The starting design is an antibody Fv, with a heavy chain (HC) and a light chain (LC), set against a deazaflavin-dependent oxidoreductase of the nitroreductase family from the Terrabacteria group. All structures and binding effects described here come from computation, not laboratory tests.

Target, possibly one domain of the protein: MPVIELTTIGRKSGQERAVLLTSPLQEGDTLVVVASRGGDDHHPAWYLNLVQNPQVGVVLKGQPKQQMTARVATSAERERMWPTVTATYKGYAGYQSKTDREIPLVLLEPIS

Starting design: VH: EVQLVESGGGLVKPGGSLRLSCAASGFTFSSSYMHWVRQAPGKGLEWVSSISKAGLSTYYADSVKGRFTISRDNSGNSLFLQMNSLRVEDTAVYYCARTVVIEIYGRTRRYIDNWGQGTLVTVSS VL: QSVLTQTPSASGTPGQRVTISCSGSRSLIGGPRVYWFQQFPGAAPQLLIYRGDERLSGVPARFSGSKSDTSASLAISGLRSEDEAHYYCAAGEGLVKVGVFGGGTKVTVL

This is the structural model for those sequences.
């Protein structure tokens, strides 16, 4: 699973916030990330930030920082992708089992 | 007002087929996971099948796998259960039910609520 | 096979406290999706408790739930004649599957 650095705009502070995430699935140039927060009942802050401001920065290994548009997967997209996500890393199924929160998948799409 | 109304029950011979429907109203149907639960006369509740919001994930009890098919029509607010190769032990009242999702102080809670009144399926020679 | 085990019956007189137990695996009872349903004859089940201990809005406070990793309990304090019903525990697996129901407990008010 590739590691990315995701930069979002803090929804309260307006400041840039960076986190390291793994991407368990890629479809073309789109990177899929998982808002799991280890199965916590609350969404991670980076997810709440990108829902409010979908323009995000992404650093992928060996590449310069690029701007991408974040989008929350639709129900149909999540249902299609979730089997691959959990096959790549079983821990995501474990996190989902701990919470009533439907753990979102986020698509990081190239700006075109 | 949330309503779930089952229909399509009846008397059928072993080996026969029957299609159950559940008409939903009063909530956003496409945002709810849906379930079939049955209860044989004088017996307890038995989960039968569940379906995801978009219908791409379906789940079945071992006792009905290969014989029953759950489906949904989100534009028509309807849930279905196609029952093939029916057996006497499939005789039951069949309920449809939904998963409710609520947020309490940023925490998601989910539970099974809003059950229909059920439709009786009798499988008998 | 996942199983939830309930005693088949319990009884009490009006005003007493009745406790119903439900046992199962850590993967069922230890998770967040543990429920209690009440069912009167000829009617659909009605939800009382979710997450093992949270009361659905409108359910009387004399109904209470608790759980450990492998056991769930429903207590009815101040037992009333209208509490005579069948009670089912249930546990869900994942987001979609309801999973498993216990065999039910018939509560009789003497």
């Amino acid at each position: 699973m590739p590691v990315i650095e995701l930069t979002t705009i803090g929804r309260k502070s307006g400041q840039e916030r960076a986190v390291l995430l793994t991407s368990p699935l890629q479809e073309g140039d789109t990177l899929v990330v998982v808002a799991s927060r280890g199965g916590d009942d609350h969404h991670p802050a980076w997810y709440l930030n990108l829902v409010q401001n979908p323009q995000v920065g992404v650093v992928l290994k060996g590449q310069p920082k690029q701007q991408m548009t974040a989008r929350v997967a639709t129900s149909a997209e999540r249902e299609r992708m979730w089997p691959t996500v959990t096959a790549t890393y079983k821990g995501y199924a474990g996190y989902q089992s701990k919470t009533d929160r439907e753990i979102p998948l986020v698509l990081l799409e190239p700006i075109s | 007002e949330v309503q779930l109304v089952e229909s399509g029950g009846g008397l059928v011979k072993p080996g026969g087929s029957l299609r159950l429907s559940c008409a939903a109203s009063g909530f956003t149907f496409s945002s709810s996971y849906m379930h079939w639960v049955r209860q044989a006369p004088g017996k307890g509740l038995e989960w039968v099948s569940s379906i995801s919001k978009a219908g791409l994930s379906t789940y079945y009890a071992d006792s009905v796998k290969g014989r029953f098919t759950i489906s949904r029509d989100n534009s028509g607010n309807s849930l279905f259960l196609q029952m093939n190769s029916l057996r006497v032990e499939d005789t039951a009242v069949y309920y449809c039910a939904r998963t409710v999702v609520i947020e309490i102080y940023g925490r998601t809670r989910r539970y099974i609520d809003n059950w229909g009144q059920g439709t009786l399926v009798t499988v008998s020679s | 096979q996942s199983v939830l085990t309930q005693t088949p019956s319990a009884s009490g007189t009006p005003g007493q406290r009745v406790t119903i137990s439900c046992s199962g695996s850590r993967s069922l009872i230890g998770g967040p999706r543990v429920y209690w349903f009440q069912q009167f004859p000829g009617a659909a089940p009605q939800l009382l408790i979710y997450r093992g201990d949270e009361r659905l809005s409108g359910v009387p406070a004399r109904f209470s739930g608790s759980k450990s990793d492998t056991s769930a309990s429903l207590a009815i304090s101040g037992l009333r004649s209208e509490d005579e019903a069948h009670y089912y525990c249930a546990a869900g697996e994942g987001l979609v599957k309801v999973g498993v129901f216990g065999g039910g407990t018939k509560v009789t008010v003497l």

Numbering runs sequentially along each chain, and binder residues are marked HC or LC. CDR-H2 lies against a target helix, hydrogen bonding to its E79 largely through backbone atoms. CDR-H3 and the LC loops cover target Q96 to E102 and the loop carrying D41, with arginines facing the aspartates. The best design at each point is called the parent.

## LC 95

Problem: The substitution is L to R at LC position 95, where leucine rests against target Q96 and E102. How is this mutant predicted to bind compared with the parent?

Solution: Far more weakly, so the parent stays. The mutant has no reliable pose from which to read contacts. The site may prefer a nonpolar side chain to a long, charged one, despite the acidic residues nearby.

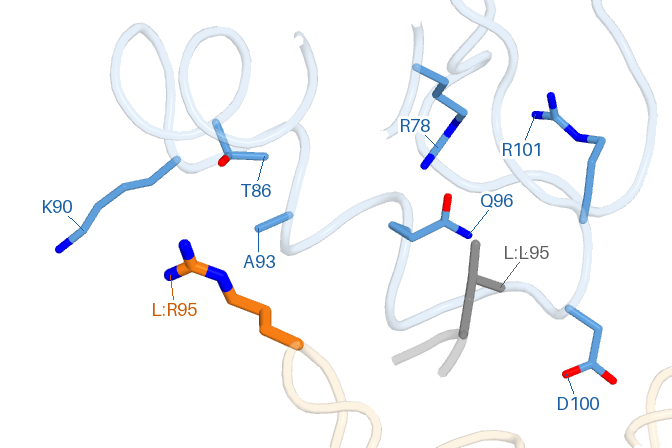
L to R at LC 95, overlaid on the parent's pose near target Q96, D100 and R101, with the old side chain gray, the new one orange and target residues blue. Here and below, any dashes link polar atoms that lie close in one sampled model; the description keeps to bonds found in a majority of the models.

## HC 52 and 104

Problem: This mutant has S to L at HC position 52 and I to S at HC position 104. The serine touches and hydrogen bonds to target E79, while the isoleucine has no lasting target contact. Does the pair sacrifice binding strength?

Solution: No, predicted strength improves, and both substitutions carry forward. HC L52 lies against E79 without a hydrogen bond, the backbone of HC S57 gains one to E79, and HC S104 makes no stable contact. HC R107 and R109 lose their salt bridges to target D41, and HC R107 eases off target H42. Better seating of CDR-H2 may outweigh those losses, though this mutant alone cannot divide the credit.

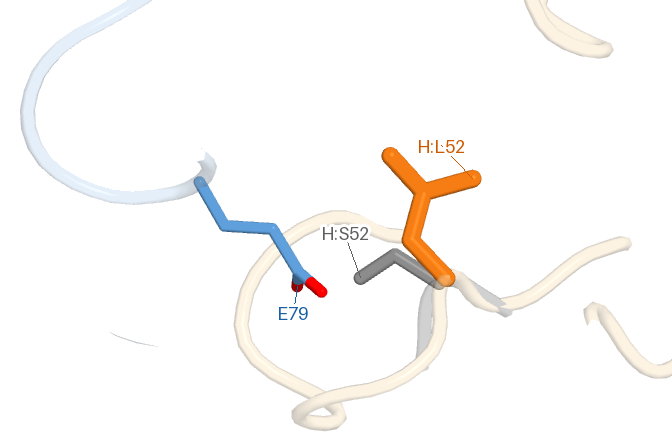
S to L at HC 52, beside target E79.

## HC 52

Problem: L to S at HC position 52 replaces the leucine lying against target E79 with the original residue. Is this likely to harm binding?

Solution: Yes, it is predicted to be harmful, and leucine is kept. Serine regains its hydrogen bond to E79, but the one from the HC S57 backbone disappears. This isolates the benefit of leucine, which probably helps position the loop's backbone around the glutamate.

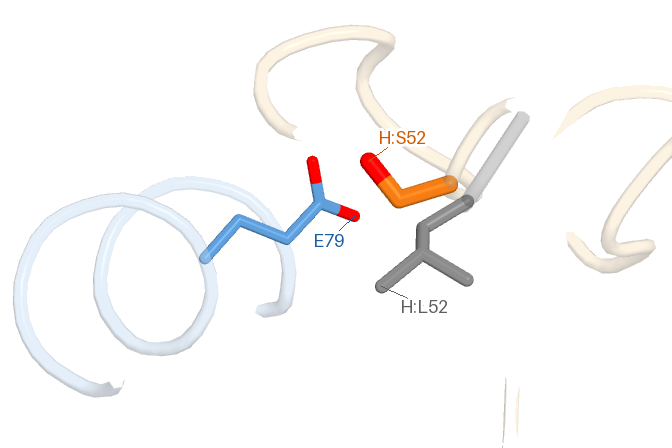
L to S at HC 52, with target E79.

## HC 57 and 102

Problem: The substitutions are S to I at HC position 57 and I to T at HC position 102. The serine touches target E79 and bonds to it through the backbone; the isoleucine has no persistent target contact. Does this mutant hold the target more tightly?

Solution: Seemingly yes, by prediction, and it becomes the parent. HC I57 keeps the E79 contacts and also reaches target P83, while HC T102 stays off the target. Nonpolar contact with the proline ring is a plausible gain, although the threonine may contribute indirectly.

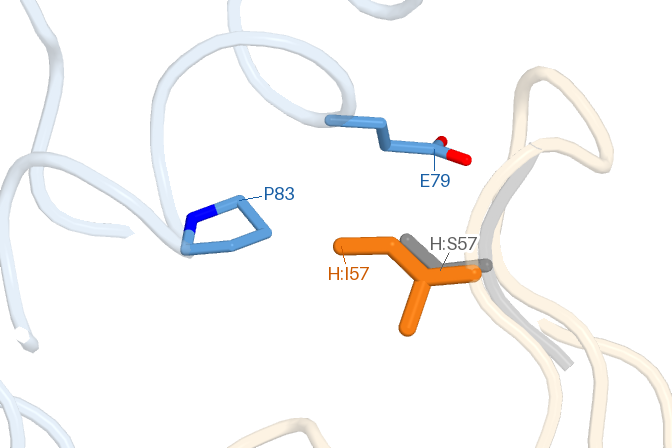
S to I at HC 57, near target E79 and P83.

## HC 107 and LC 94

Problem: R to K at HC position 107 accompanies G to D at LC position 94. The arginine only brushes target D41 and H42, and the glycine grazes target Q96 and S97. How does the modelled binding compare with the parent's?

Solution: It is weaker, and neither substitution is kept. HC K107 skims only H42, and LC D94 finds no steady partner. LC L95 picks up target D100, while HC A54 loses touch with target S75. These small shifts do not clearly explain the result.

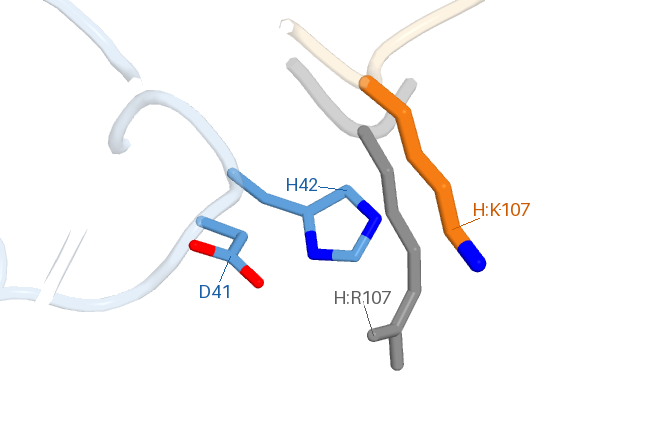
R to K at HC 107, near target D41 and H42.

## HC 33 and LC 95

Problem: This mutant combines Y to D at HC position 33 with L to F at LC position 95. The tyrosine hydrogen bonds to target E102, and the leucine meets target Q96 and E102. Is binding strength sacrificed?

Solution: No, it is predicted to improve, and both substitutions join the parent. HC D33 has no lasting target contact, LC F95 keeps the leucine's partners, and HC A54 now presses against target E79. The tyrosine's bond appears dispensable. A broad nonpolar ring may fill the LC 95 site better, consistent with arginine's poor showing, but neither substitution is tested alone.

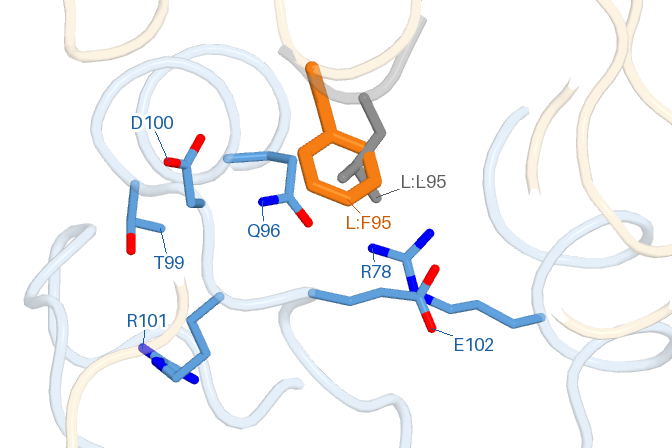
L to F at LC 95, among target R78, Q96 and T99 to E102.

## HC 110 and LC 32

Problem: The substitutions are R to K at HC position 110 and P to Q at LC position 32. The arginine touches target D100 and bonds to it through the backbone, and the proline nestles against target K98 and T99. Is harm to binding likely?

Solution: Yes, the prediction is unfavorable, so the parent stands. HC K110 preserves the D100 contacts, but LC Q32 no longer holds the target, and LC R51 loses its salt bridge to target D41. Removing the compact, rigid proline is the more visible suspect, though lysine may share the cost.

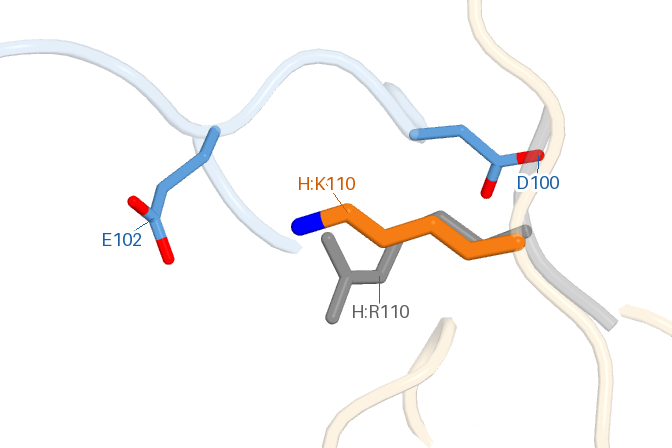
R to K at HC 110, with target D100 and E102.

## HC 52 and 109

Problem: L to I at HC position 52 is paired with R to E at HC position 109. The leucine leans on target E79, and the arginine lightly contacts target D100. Does the mutant grip more tightly?

Solution: Seemingly not; its predicted grip loosens greatly, and both substitutions are dropped. No trustworthy pose emerges. Glutamate could be repelled by D100, or isoleucine's branch near the backbone could unsettle CDR-H2, and the effects cannot be separated.

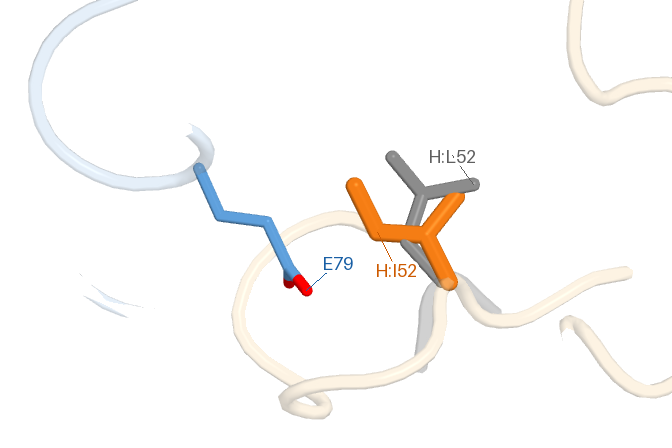
L to I at HC 52, with target E79.

## HC 108

Problem: The substitution is T to W at HC position 108, where threonine sits against target D100 and R101. How is this mutant expected to bind relative to the parent?

Solution: More tightly, making it the new parent. Tryptophan gives up the D100 contact and rests on R101. Its large aromatic face plausibly suits arginine's flat, positively charged end and aliphatic stem.

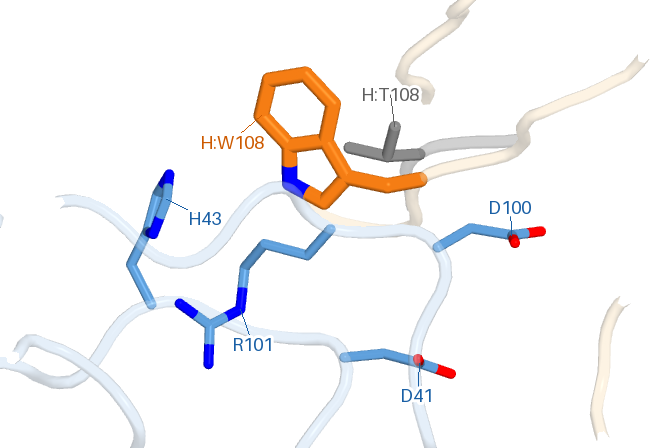
T to W at HC 108, near target D41, H43, D100 and R101.

## HC 57

Problem: I to H at HC position 57 replaces a residue that touches target E79 and P83 and bonds to E79 through its backbone. Does this sacrifice binding strength?

Solution: Yes, a great deal of predicted strength is lost, and isoleucine stays. Histidine still touches E79 and bonds to that residue's backbone, but it leaves P83. The HC G55 backbone also loses its bond to E79. Like serine before it, this polar side chain seems a poorer partner for the proline.

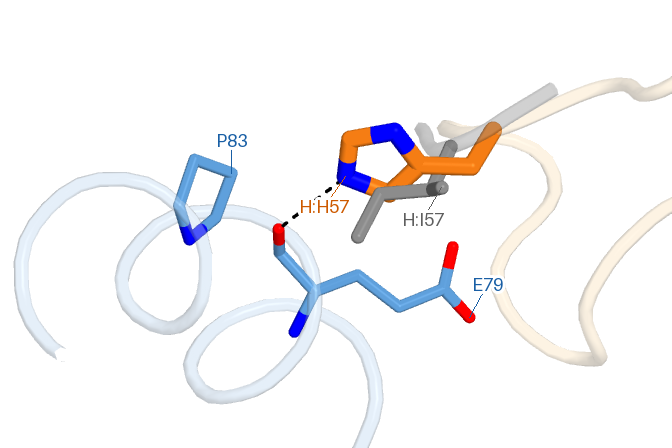
I to H at HC 57, beside target E79 and P83.

## LC 51

Problem: The substitution is R to K at LC position 51, where arginine forms salt bridges with target D41 and D100. Is it likely to be harmful?

Solution: Yes, modelled binding weakens, so arginine is retained. Lysine touches and pairs with D100 but lets go of D41. Charge alone appears insufficient: arginine's longer reach and forked end probably let it span the aspartates.

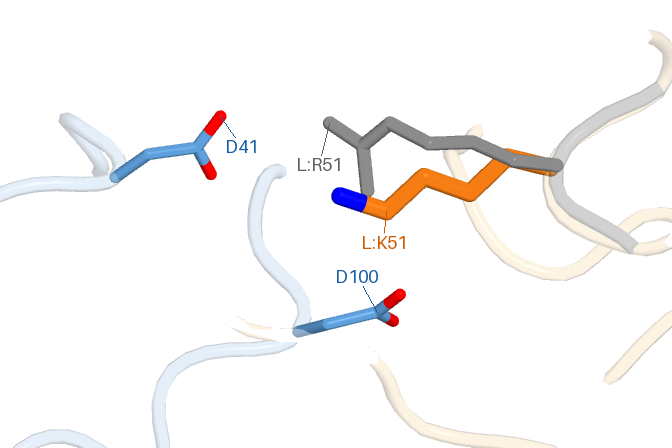
R to K at LC 51, with target D41 and D100.

## HC 54

Problem: A to L at HC position 54 changes a residue tucked against target S75, A76 and E79, with its backbone bonded to E79. Does the mutant hold on more tightly?

Solution: Seemingly not; the computed grip is far looser, and alanine remains. Leucine keeps the same contacts, but HC K53 leaves S75, and the backbones of HC K53 and G55 lose their bonds to E79. Leucine probably shifts the loop out of its close fit with the helix.

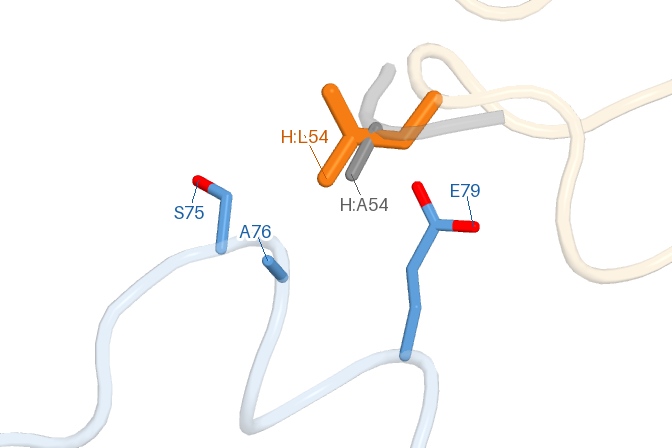
A to L at HC 54, against target S75, A76 and E79.

## HC 52 and 54

Problem: This mutant has L to K at HC position 52 and A to Y at HC position 54. The leucine contacts target E79, and the alanine meets target S75, A76 and E79. How does predicted binding compare with the parent's?

Solution: It is weaker, and the parent is unchanged. HC K52 still touches E79 and gains a salt bridge to target E102, but sits close to the like charge of target R78. HC Y54 loses S75, HC L56 moves from A76 to target R80, and HC I57 loses its backbone bond to E79. Repulsion or a shifted loop could be responsible. Since this mutant fares less badly than leucine at HC 54, size alone is unlikely to govern that position.

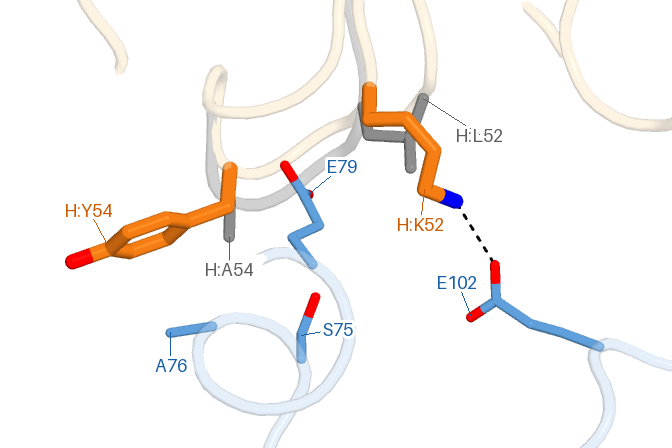
L to K at HC 52 and A to Y at HC 54, near target S75, A76, E79 and E102.

## HC 54 and 57

Problem: The substitutions are A to S at HC position 54 and I to S at HC position 57. The alanine touches target S75, A76 and E79, the isoleucine touches target E79 and P83, and both backbones bond to E79. Is binding strength sacrificed?

Solution: Yes, predicted strength falls sharply, and neither is adopted. Both serines add side-chain hydrogen bonds to E79, yet the backbone bonds from HC K53 and G55 vanish, as do the replaced residues' contacts with S75 and P83. The hydroxyls may compete with the backbone for the glutamate, though their separate effects are unknown.

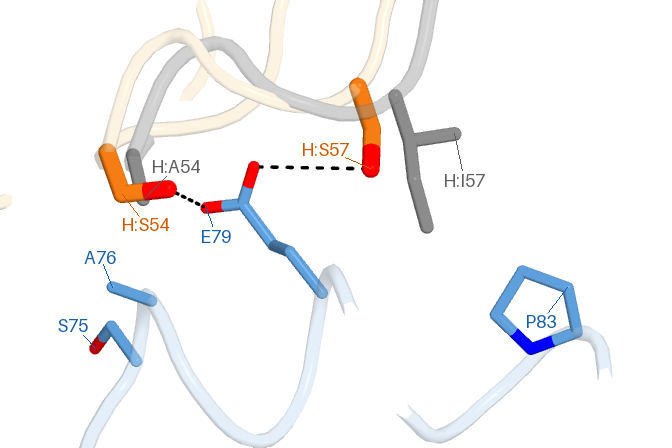
A to S at HC 54 and I to S at HC 57, with target S75, A76, E79 and P83.

## What this target wants

The best design is the mutant with T to W at HC position 108, which also inherits HC D33, L52, I57, T102 and S104 and LC F95. It is predicted to bind far better than the start, with a confidently modelled interface.

Final design: VH: EVQLVESGGGLVKPGGSLRLSCAASGFTFSSSDMHWVRQAPGKGLEWVSSILKAGLITYYADSVKGRFTISRDNSGNSLFLQMNSLRVEDTAVYYCARTVVTESYGRWRRYIDNWGQGTLVTVSS VL: QSVLTQTPSASGTPGQRVTISCSGSRSLIGGPRVYWFQQFPGAAPQLLIYRGDERLSGVPARFSGSKSDTSASLAISGLRSEDEAHYYCAAGEGFVKVGVFGGGTKVTVL

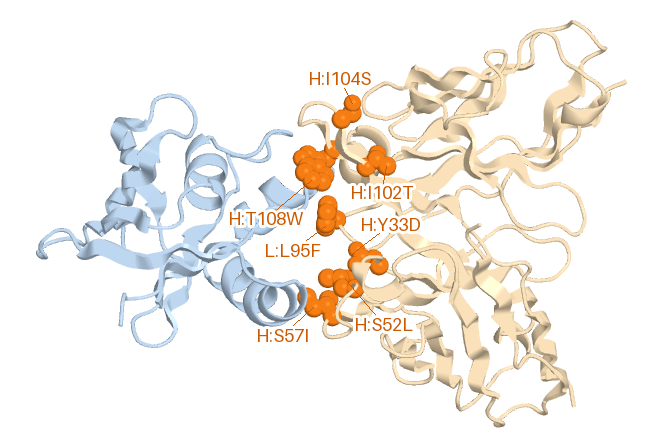
The final complex, with the target pale blue, the binder pale orange and side chains that differ from the start as orange spheres.

The predictions favor a CDR-H2 whose backbone, from HC K53 to I57, cradles target E79. Around it they favor leucine at HC 52, alanine at HC 54 and nonpolar isoleucine at HC 57 reaching target P83. HC K53 also pairs with target E102, and HC L56 covers target A76.

Along target Q96 to E102, they favor aromatic rings at HC 108 and LC 95, both touching R101, and a retained LC P32 against K98 and T99. Arginine at LC 51 links target D41 and D100, while LC R33 and HC R110 also engage D100.

The predictions disfavor arginine at LC 95, lysine at LC 51, polar residues at HC 57 and every replacement tried at HC 54, though some were tested only in pairs. Above all, they argue against gaining a side-chain hydrogen bond or salt bridge at the expense of the backbone's hold on target E79.